# Minibinder design against a DUF6879 domain-containing protein from Actinomycetes

Target sequence: MSEILPVFPGHRLGLDDYIADYYHYFWQTDSTGCWKLERRQTFRELNNPSWEASSQGDWPCALKLLEEGRAQVKDYQRRVLEHGFEFRRVRIVEVPFSAYLIWELNSLLIRHEYGERIRVVTGGAISRFERHAPLPEIVVLGTQVVYQVIYGSSGLAEGAMKSTDPTDIRFWADFIERLYGDGEELDSYFQREVAGLRPVEEE

Starting binder: MKKEKIMKKIASLFRKSKDPKELIKAILKILRENDGDDDDDDIEDFFAFLNFFSNFGTSFYYIYEEVKKKLKKK

Computed backbone of the complex, before any changes:
């Protein structure tokens, strides 16, 4: 894999335009499917009762709320299957785990159980790509579009850079696929490294 | 209103609202005002997407179920 990542020269979308644009392409994804590279160790979750419960120290409630959402995850994954594609995610993790990451891995495990293809890659495995900056947050939707999602310092999404150039799309799909190939299945990783942990206060 | 415009309005409400009850009410108003010949599957696909559009508010589950319930009544 190249150690020099391309400049992502796409068109900047504000958050509302990004969400609408993503929706436009998502359910039209062909059998090449989707790739997501998730690098950040913390995101800000708005209107998320399970994360709110976790952040207030009520871990049993946080887990209960994730379980209550299970039927919706199953229905979502059934719809993805009916549309004829797969969604694949590389989740880059660092230790010690952030409180957010412990919570998120519990949430992702449910997605993985119902059909999202999720593999874990450690920070050490990607360090050669990060000499000058962290890897970007990337989403590839089939052969149609690639986004670099833009986050503010608070961890809230602010929009995305968009490209429909086949060269950009192929580059990032291949990059994420190679990382995915070296990754560990989420259920295996979770059982070994995450099960039994609970979020601790950030110091 | 085209589906994309409806989608953009609802996404904006999710980003801006901190009160689930007001969010549900606002979404219902938009969907009812734009009631057309939309297929139930299109509505379900839309909410499925919103519910799992991660990193922007992955907890649409409560909102989604309440909106579905209220749409069925009227």
């Amino acid at each position: 894999m190249s150690e020099i990542l391309p400049v992502f020269p796409g068109h900047r979308l504000g958050l509302d335009d990004y969400i609408a644009d993503y929706y436009h392409y998502f359910w039209q994804t062909d059998s090449t499917g989707c790739w997501k590279l998730e690098r950040r160790q913390t995101f800000r979750e708005l209107n998320n009762p399970s994360w709110e419960a976790s952040s207030q120290g009520d871990w049993p409630c946080a887990l209960k709320l994730l379980e209550e959402g299970r039927a919706q995850v199953k229905d979502y994954q059934r719809r993805v299957l009916e549309h004829g594609f797969e969604f694949r995610r590389v989740r880059i993790v660092e230790v010690p785990f952030s409180a957010y990451l412990i919570w998120e891995l519990n949430s992702l495990l449910i997605r993985h159980e119902y059909g999202e293809r999720i593999r874990v890659v450690t920070g050490g495995a990607i360090s050669r790509f990060e000499r000058h900056a962290p890897l970007p947050e990337i989403v590839v939707l089939g052969t149609q579009v690639v986004y670099q999602v833009i986050y503010g310092s608070s961890g809230l999404a602010e929009g995305a850079m968009k490209s429909t150039d086949p060269t950009d799309i192929r580059f990032w799909a291949d990059f994420i696929e190679r990382l995915y190939g070296d990754g560990e299945e989420l259920d295996s990783y979770f059982q070994r490294e995450v099960a039994g942990l609970r979020p601790v206060e950030e110091e | 209103m085209k589906k994309e415009k409806i989608m953009k309005k609802i996404a904006s409400l999710f980003r801006k609202s901190k009160d689930p009850k007001e969010l549900i009410k606002a979404i219902l108003k938009i969907l009812r005002e734009n009631d057309g010949d939309d297929d139930d599957d299109d509505i379900e696909d839309f909410f499925a997407f919103l519910n799992f559009f991660s990193n922007f508010g992955t907890s649409f589950y409560y909102i989604y179920e309440e909106v579905k319930k209220k749409l069925k009544k009227k």

All structures and effects described here were predicted, and none was measured.

## Helix 3 and the loop after it

Step 1 was D41E, in binder helix 3, which probably left binding about as tight. Neither version could be placed reliably on the target, so no contacts explained the result. The starting sequence remained the working design.

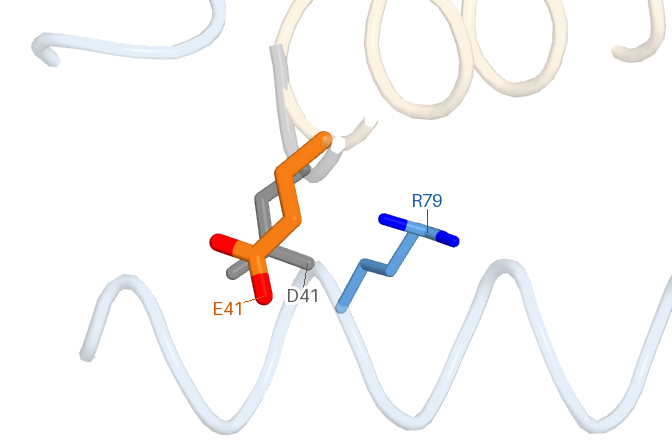
D41E near target R79, with the old side chain gray, the new one orange and target residues blue. Each close-up shows one of several predicted models, with close polar atoms joined by dashes; the discussion ignores those that don't recur across predictions.

Step 2 made F56S, in the loop after helix 3, and engagement with the target likely intensified. The binder now had a credible pose: S56 hydrogen-bonded to target E45 and N48, rested against W103 and made backbone hydrogen bonds to S107 and R111. A small hydroxyl side chain plausibly suited this polar site better than a bulky ring. F56S was kept.

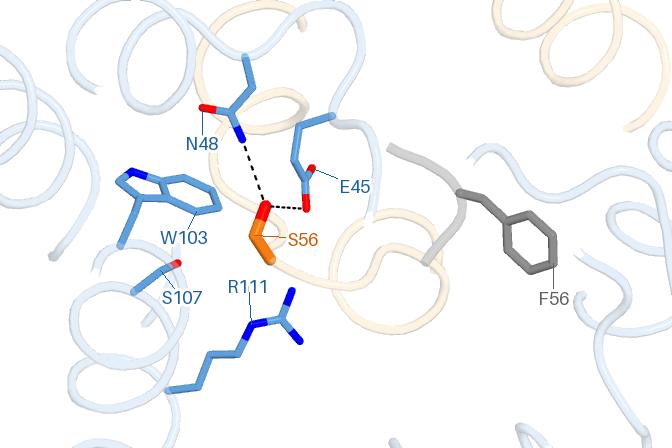
F56S with target E45, N48, W103, S107 and R111, the old binder laid onto the new pose.

Step 3 combined M7A and K8A in helix 1 with E44F in helix 3, and the predicted grip was tighter than before. A7 still touched target Y23, while A8 traded a salt bridge with target D17 for close contact with D16 and I19. E44 had paired with target R79 but sat near the like-charged D75; F44 lay against both and Y76. Relieving that repulsion may have helped, though no substitution was isolated. All three were carried forward.

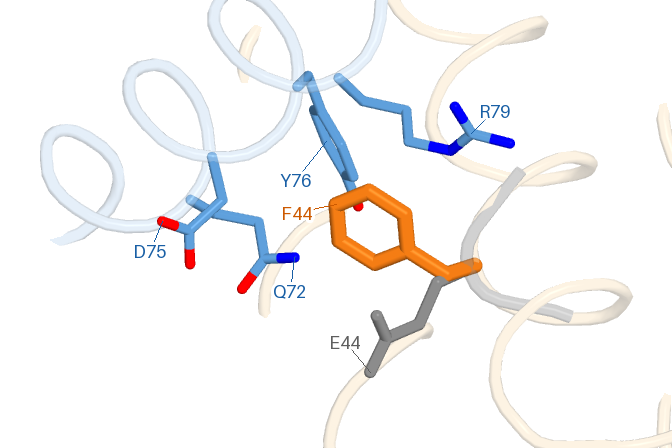
E44F with target Q72, D75, Y76 and R79.

Step 4, the loop substitution T58S, did not appreciably alter predicted affinity. Threonine had leaned on target V73, whereas serine, a methyl group smaller, only grazed S107. The V73 contact seemed dispensable, and the working design kept T58.

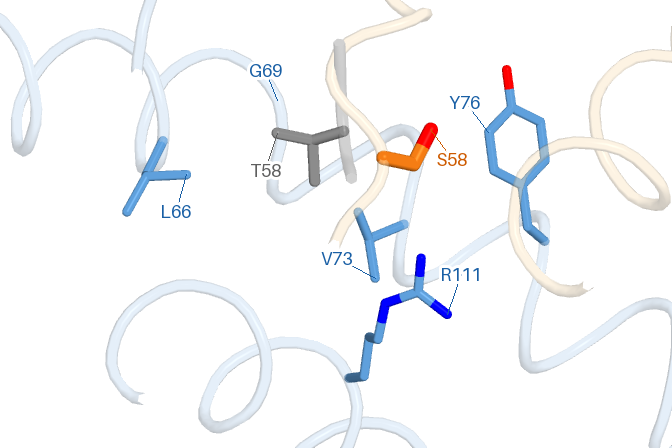
T58S with target G69, V73, Y76 and R111.

## Helix 3 and the flanking helices

Step 5 made F46N in helix 3, and the variant looked like a far worse binder in the prediction. Both residues merely brushed target Y23, so direct contact explained little. However, binder D45 and A48 lost target W27, and F47 lost Y76. The phenylalanine may have supported the helix's position, a role poorly suited to asparagine, which is polar and a weak helix former. F46 stayed.

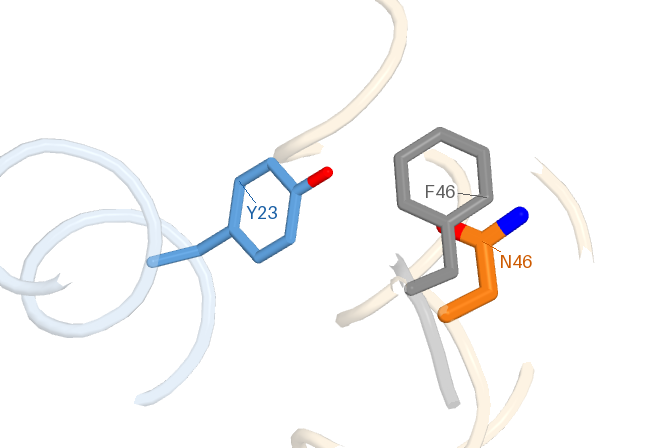
F46N beside target Y23.

Step 6 joined E4Q (helix 1), N51D (helix 3) and E65Q (helix 4), which together were inconsequential for predicted binding. Q4 kept its place against target A20, Y23 and H24 but lost the hydrogen bond to H24. D51 added a salt bridge with target R111, and Q65 a hydrogen bond to Q72. Gains and losses may have cancelled, and none of the three was adopted.

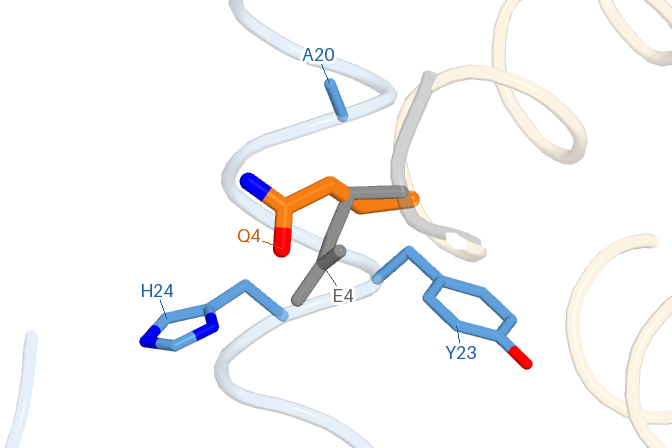
E4Q with target A20, Y23 and H24.

Step 7, F44R, probably left the binder holding the target more tightly. The ring's contacts with target D75 and Y76 gave way to salt bridges with D75 and E82, while contact with R79 persisted. Those pairings apparently outweighed the nearby positive charges of target R78 and R79. The side chain of binder N51 also gained a hydrogen bond to target R111. R44 entered the working design.

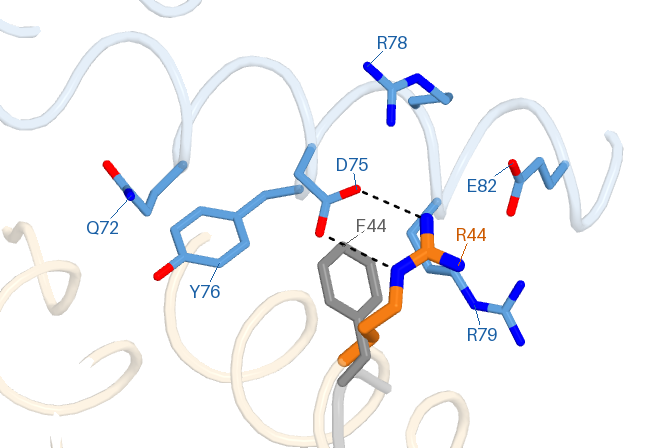
F44R with target D75, Y76, R78, R79 and E82.

Step 8 combined R44F, A48T and F53Y, all in helix 3, and engagement likely faded sharply. F44 gave up the salt bridges. T48 touched only target Y76, where alanine had also reached W27 and R79. Y53 left target Y18, I19 and Y22 for L15 and A157, and binder F49 lost target F26 and W27. The helix seemed to have shifted, but no single substitution could be blamed. The set was dropped.

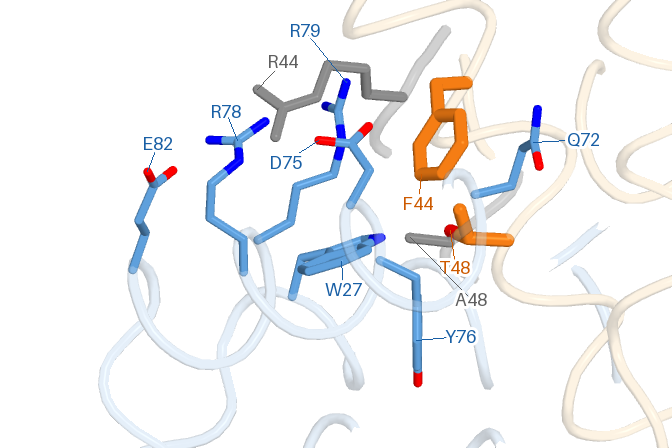
R44F and A48T with target W27, D75, Y76, R79 and E82.

Step 9 made A8W and A11I in helix 1 and Y62R in helix 4, and the modelled grip was looser than before. W8 lost contact with target A20, and I11 touched I19 just as alanine had. R62 exchanged contact with target P49 for a salt bridge with E68. The added bulk reached no new partners for helix 1 and may have displaced it. The working design was unchanged.

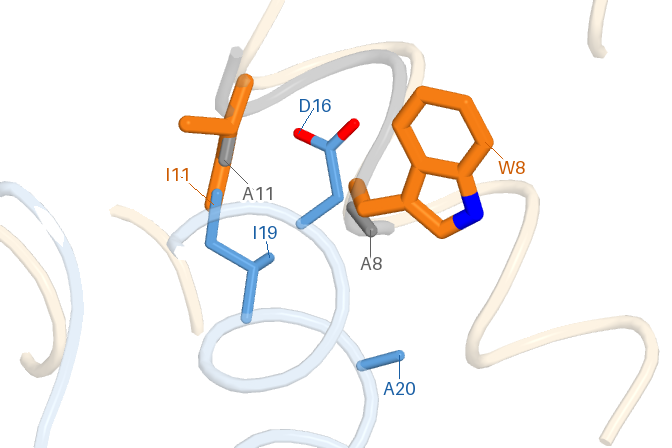
A8W and A11I with target D16, I19 and A20.

## Helix 3, its loop and helix 4

Step 10 brought together A48L in helix 3, N55K in the loop and Y64R in helix 4, greatly decreasing predicted affinity. L48 lost target W27 and picked up D75. K55 formed salt bridges with target E38 and E104, but sat near the positive R89 and gave up asparagine's contacts with F43 and Y151. R64 only skimmed target Q72, whereas tyrosine had lain against Q72 and Y76 and hydrogen-bonded to D75. The new charge pairs apparently could not repay the lost fit, and nothing was kept.

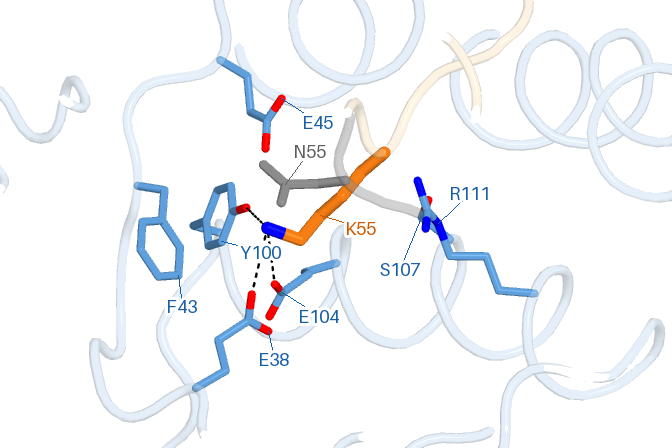
N55K with target E38, F43 and E104, the old binder laid onto the new pose.

Step 11 tried A8R (helix 1), D45E (helix 3) and Y61T (helix 4), giving what was predicted to be a much poorer binder. R8 paired with target D17 but left I19. E45, though still acidic, lost the salt bridge with target R79. T61 retained target G69 and Q72 but lost E68 and the hydrogen bond to the L65 backbone, plausibly for lack of reach. Any of these losses could have mattered, and the set was discarded.

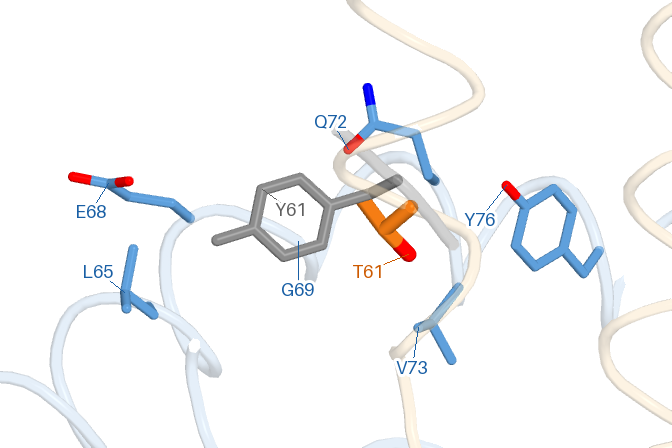
Y61T with target L65, E68, G69 and Q72.

Step 12 combined R44F, N51S and F53Y in helix 3, which was beneficial for predicted binding. F44 again traded salt bridges for contact with target D75 and Y76. S51 preserved asparagine's hydrogen bonds to target R111, and binder F52 now reached that residue too. This time Y53 stayed against target Y18, I19 and Y22. The variant differed from that of step 8 only at binder positions 48 and 51, suggesting that these influenced how the helix sat. All three substitutions were kept.

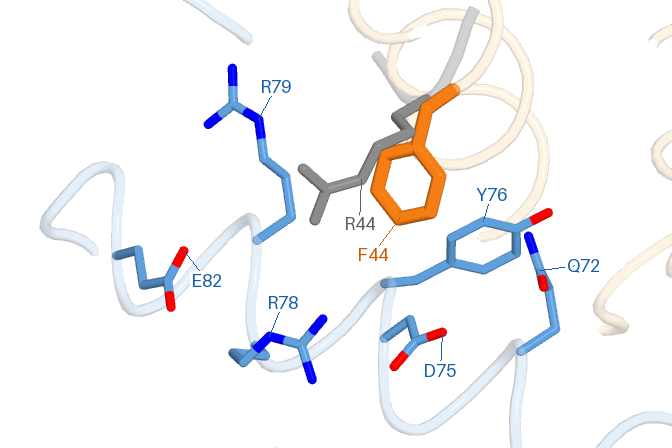
R44F with target D75, Y76, R78, R79 and E82.

Step 13, N55P in the loop, probably left binding about as tight. Proline kept the contact with target F43 and the backbone hydrogen bond to R89 but lost asparagine's bonds to K36 and Y151. New backbone bonds from binder F52 and Y53 to target K36 may have compensated. N55 was retained.

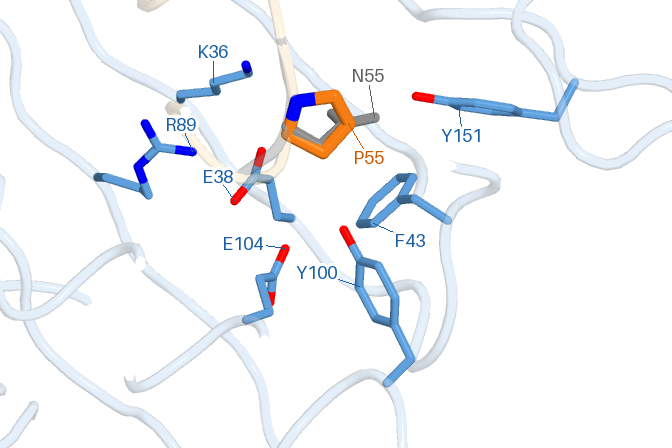
N55P with target K36, F43, R89 and Y151.

Step 14 made A48T in helix 3 along with the loop substitutions G36F and T58S, and engagement likely strengthened. Binder position 36 had no lasting target contact before or after. T48 added target R79 to W27 and Y76, and S58 turned a simple contact with target N48 into a hydrogen bond. T58S had been neutral in step 4 and A48T part of a large setback in step 8, so sequence context probably mattered. The three joined the working design, with no individual credit assignable.

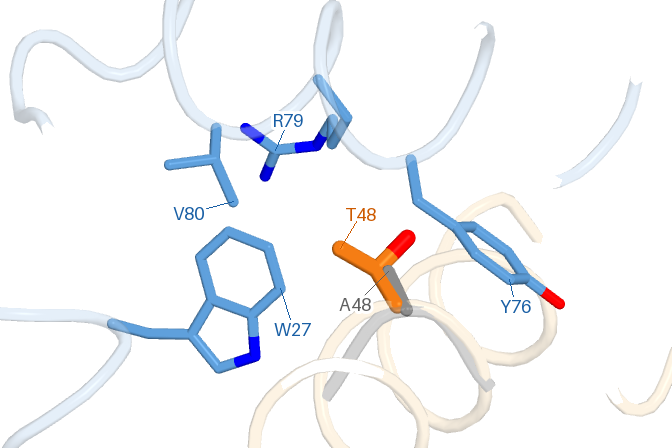
A48T with target W27, Y76, R79 and V80.

Step 15 combined A7V in helix 1 with F46E and T48I in helix 3, and the computed grip was far looser. V7 left target Y23 and only brushed I19. E46 gained a hydrogen bond to target Y23, while I48 lost W27 and R79. As in step 5, a polar residue at binder position 46 accompanied lost contact with target W27, although larger side chains at 7 and 48 may also have contributed. None was kept.

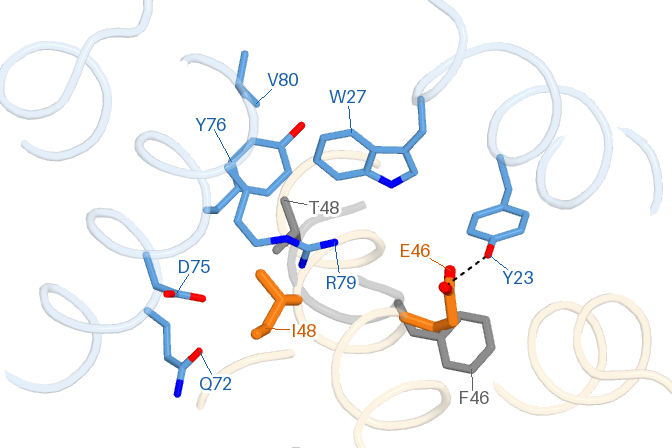
T48I and F46E with target Y23, W27, Y76 and R79.

## The whole interface

The best design came from step 14. It had a confidently modelled interface and was predicted to bind far better than the start.

Final binder: MKKEKIAAKIASLFRKSKDPKELIKAILKILRENDFDDDDDDIFDFFTFLSFYSNSGSSFYYIYEEVKKKLKKK

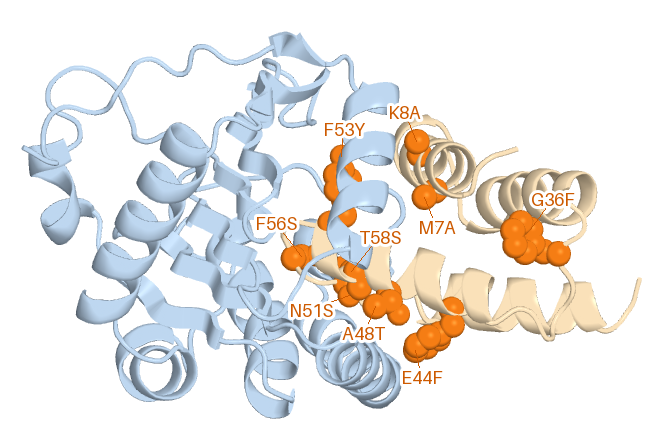
The final complex, with the target pale blue, the binder pale orange and side chains that differ from the start as orange spheres.

The predictions favored an aromatic face on helix 3: binder F49 and Y53 against target I19 and Y22, F47 against Y76, and F52 among F26, Y76, V80 and F87. Binder D45 paired with target R79. Position 44 accepted arginine or phenylalanine, depending on its neighbors.

In the loop, they favored small polar residues, above all binder S56 near target E45 and W103, with S51 at the helix end and S58 bonding to target R111 and N48 respectively. Proline was tolerated at 55. On the flanks, the preferred designs had alanines at binder positions 7, 8 and 11 along target I19 to Y23, and tyrosines at 61, 62 and 64 near target P49, E68 and Q72.

The predictions argued against phenylalanine at binder position 56 and polar replacements for F46. Less certainly, since these changes came in groups, they disfavored enlarging the helix 1 alanines, placing leucine or isoleucine at 48, and replacing the helix 4 tyrosines. Extra salt bridges alone did not ensure better predicted binding.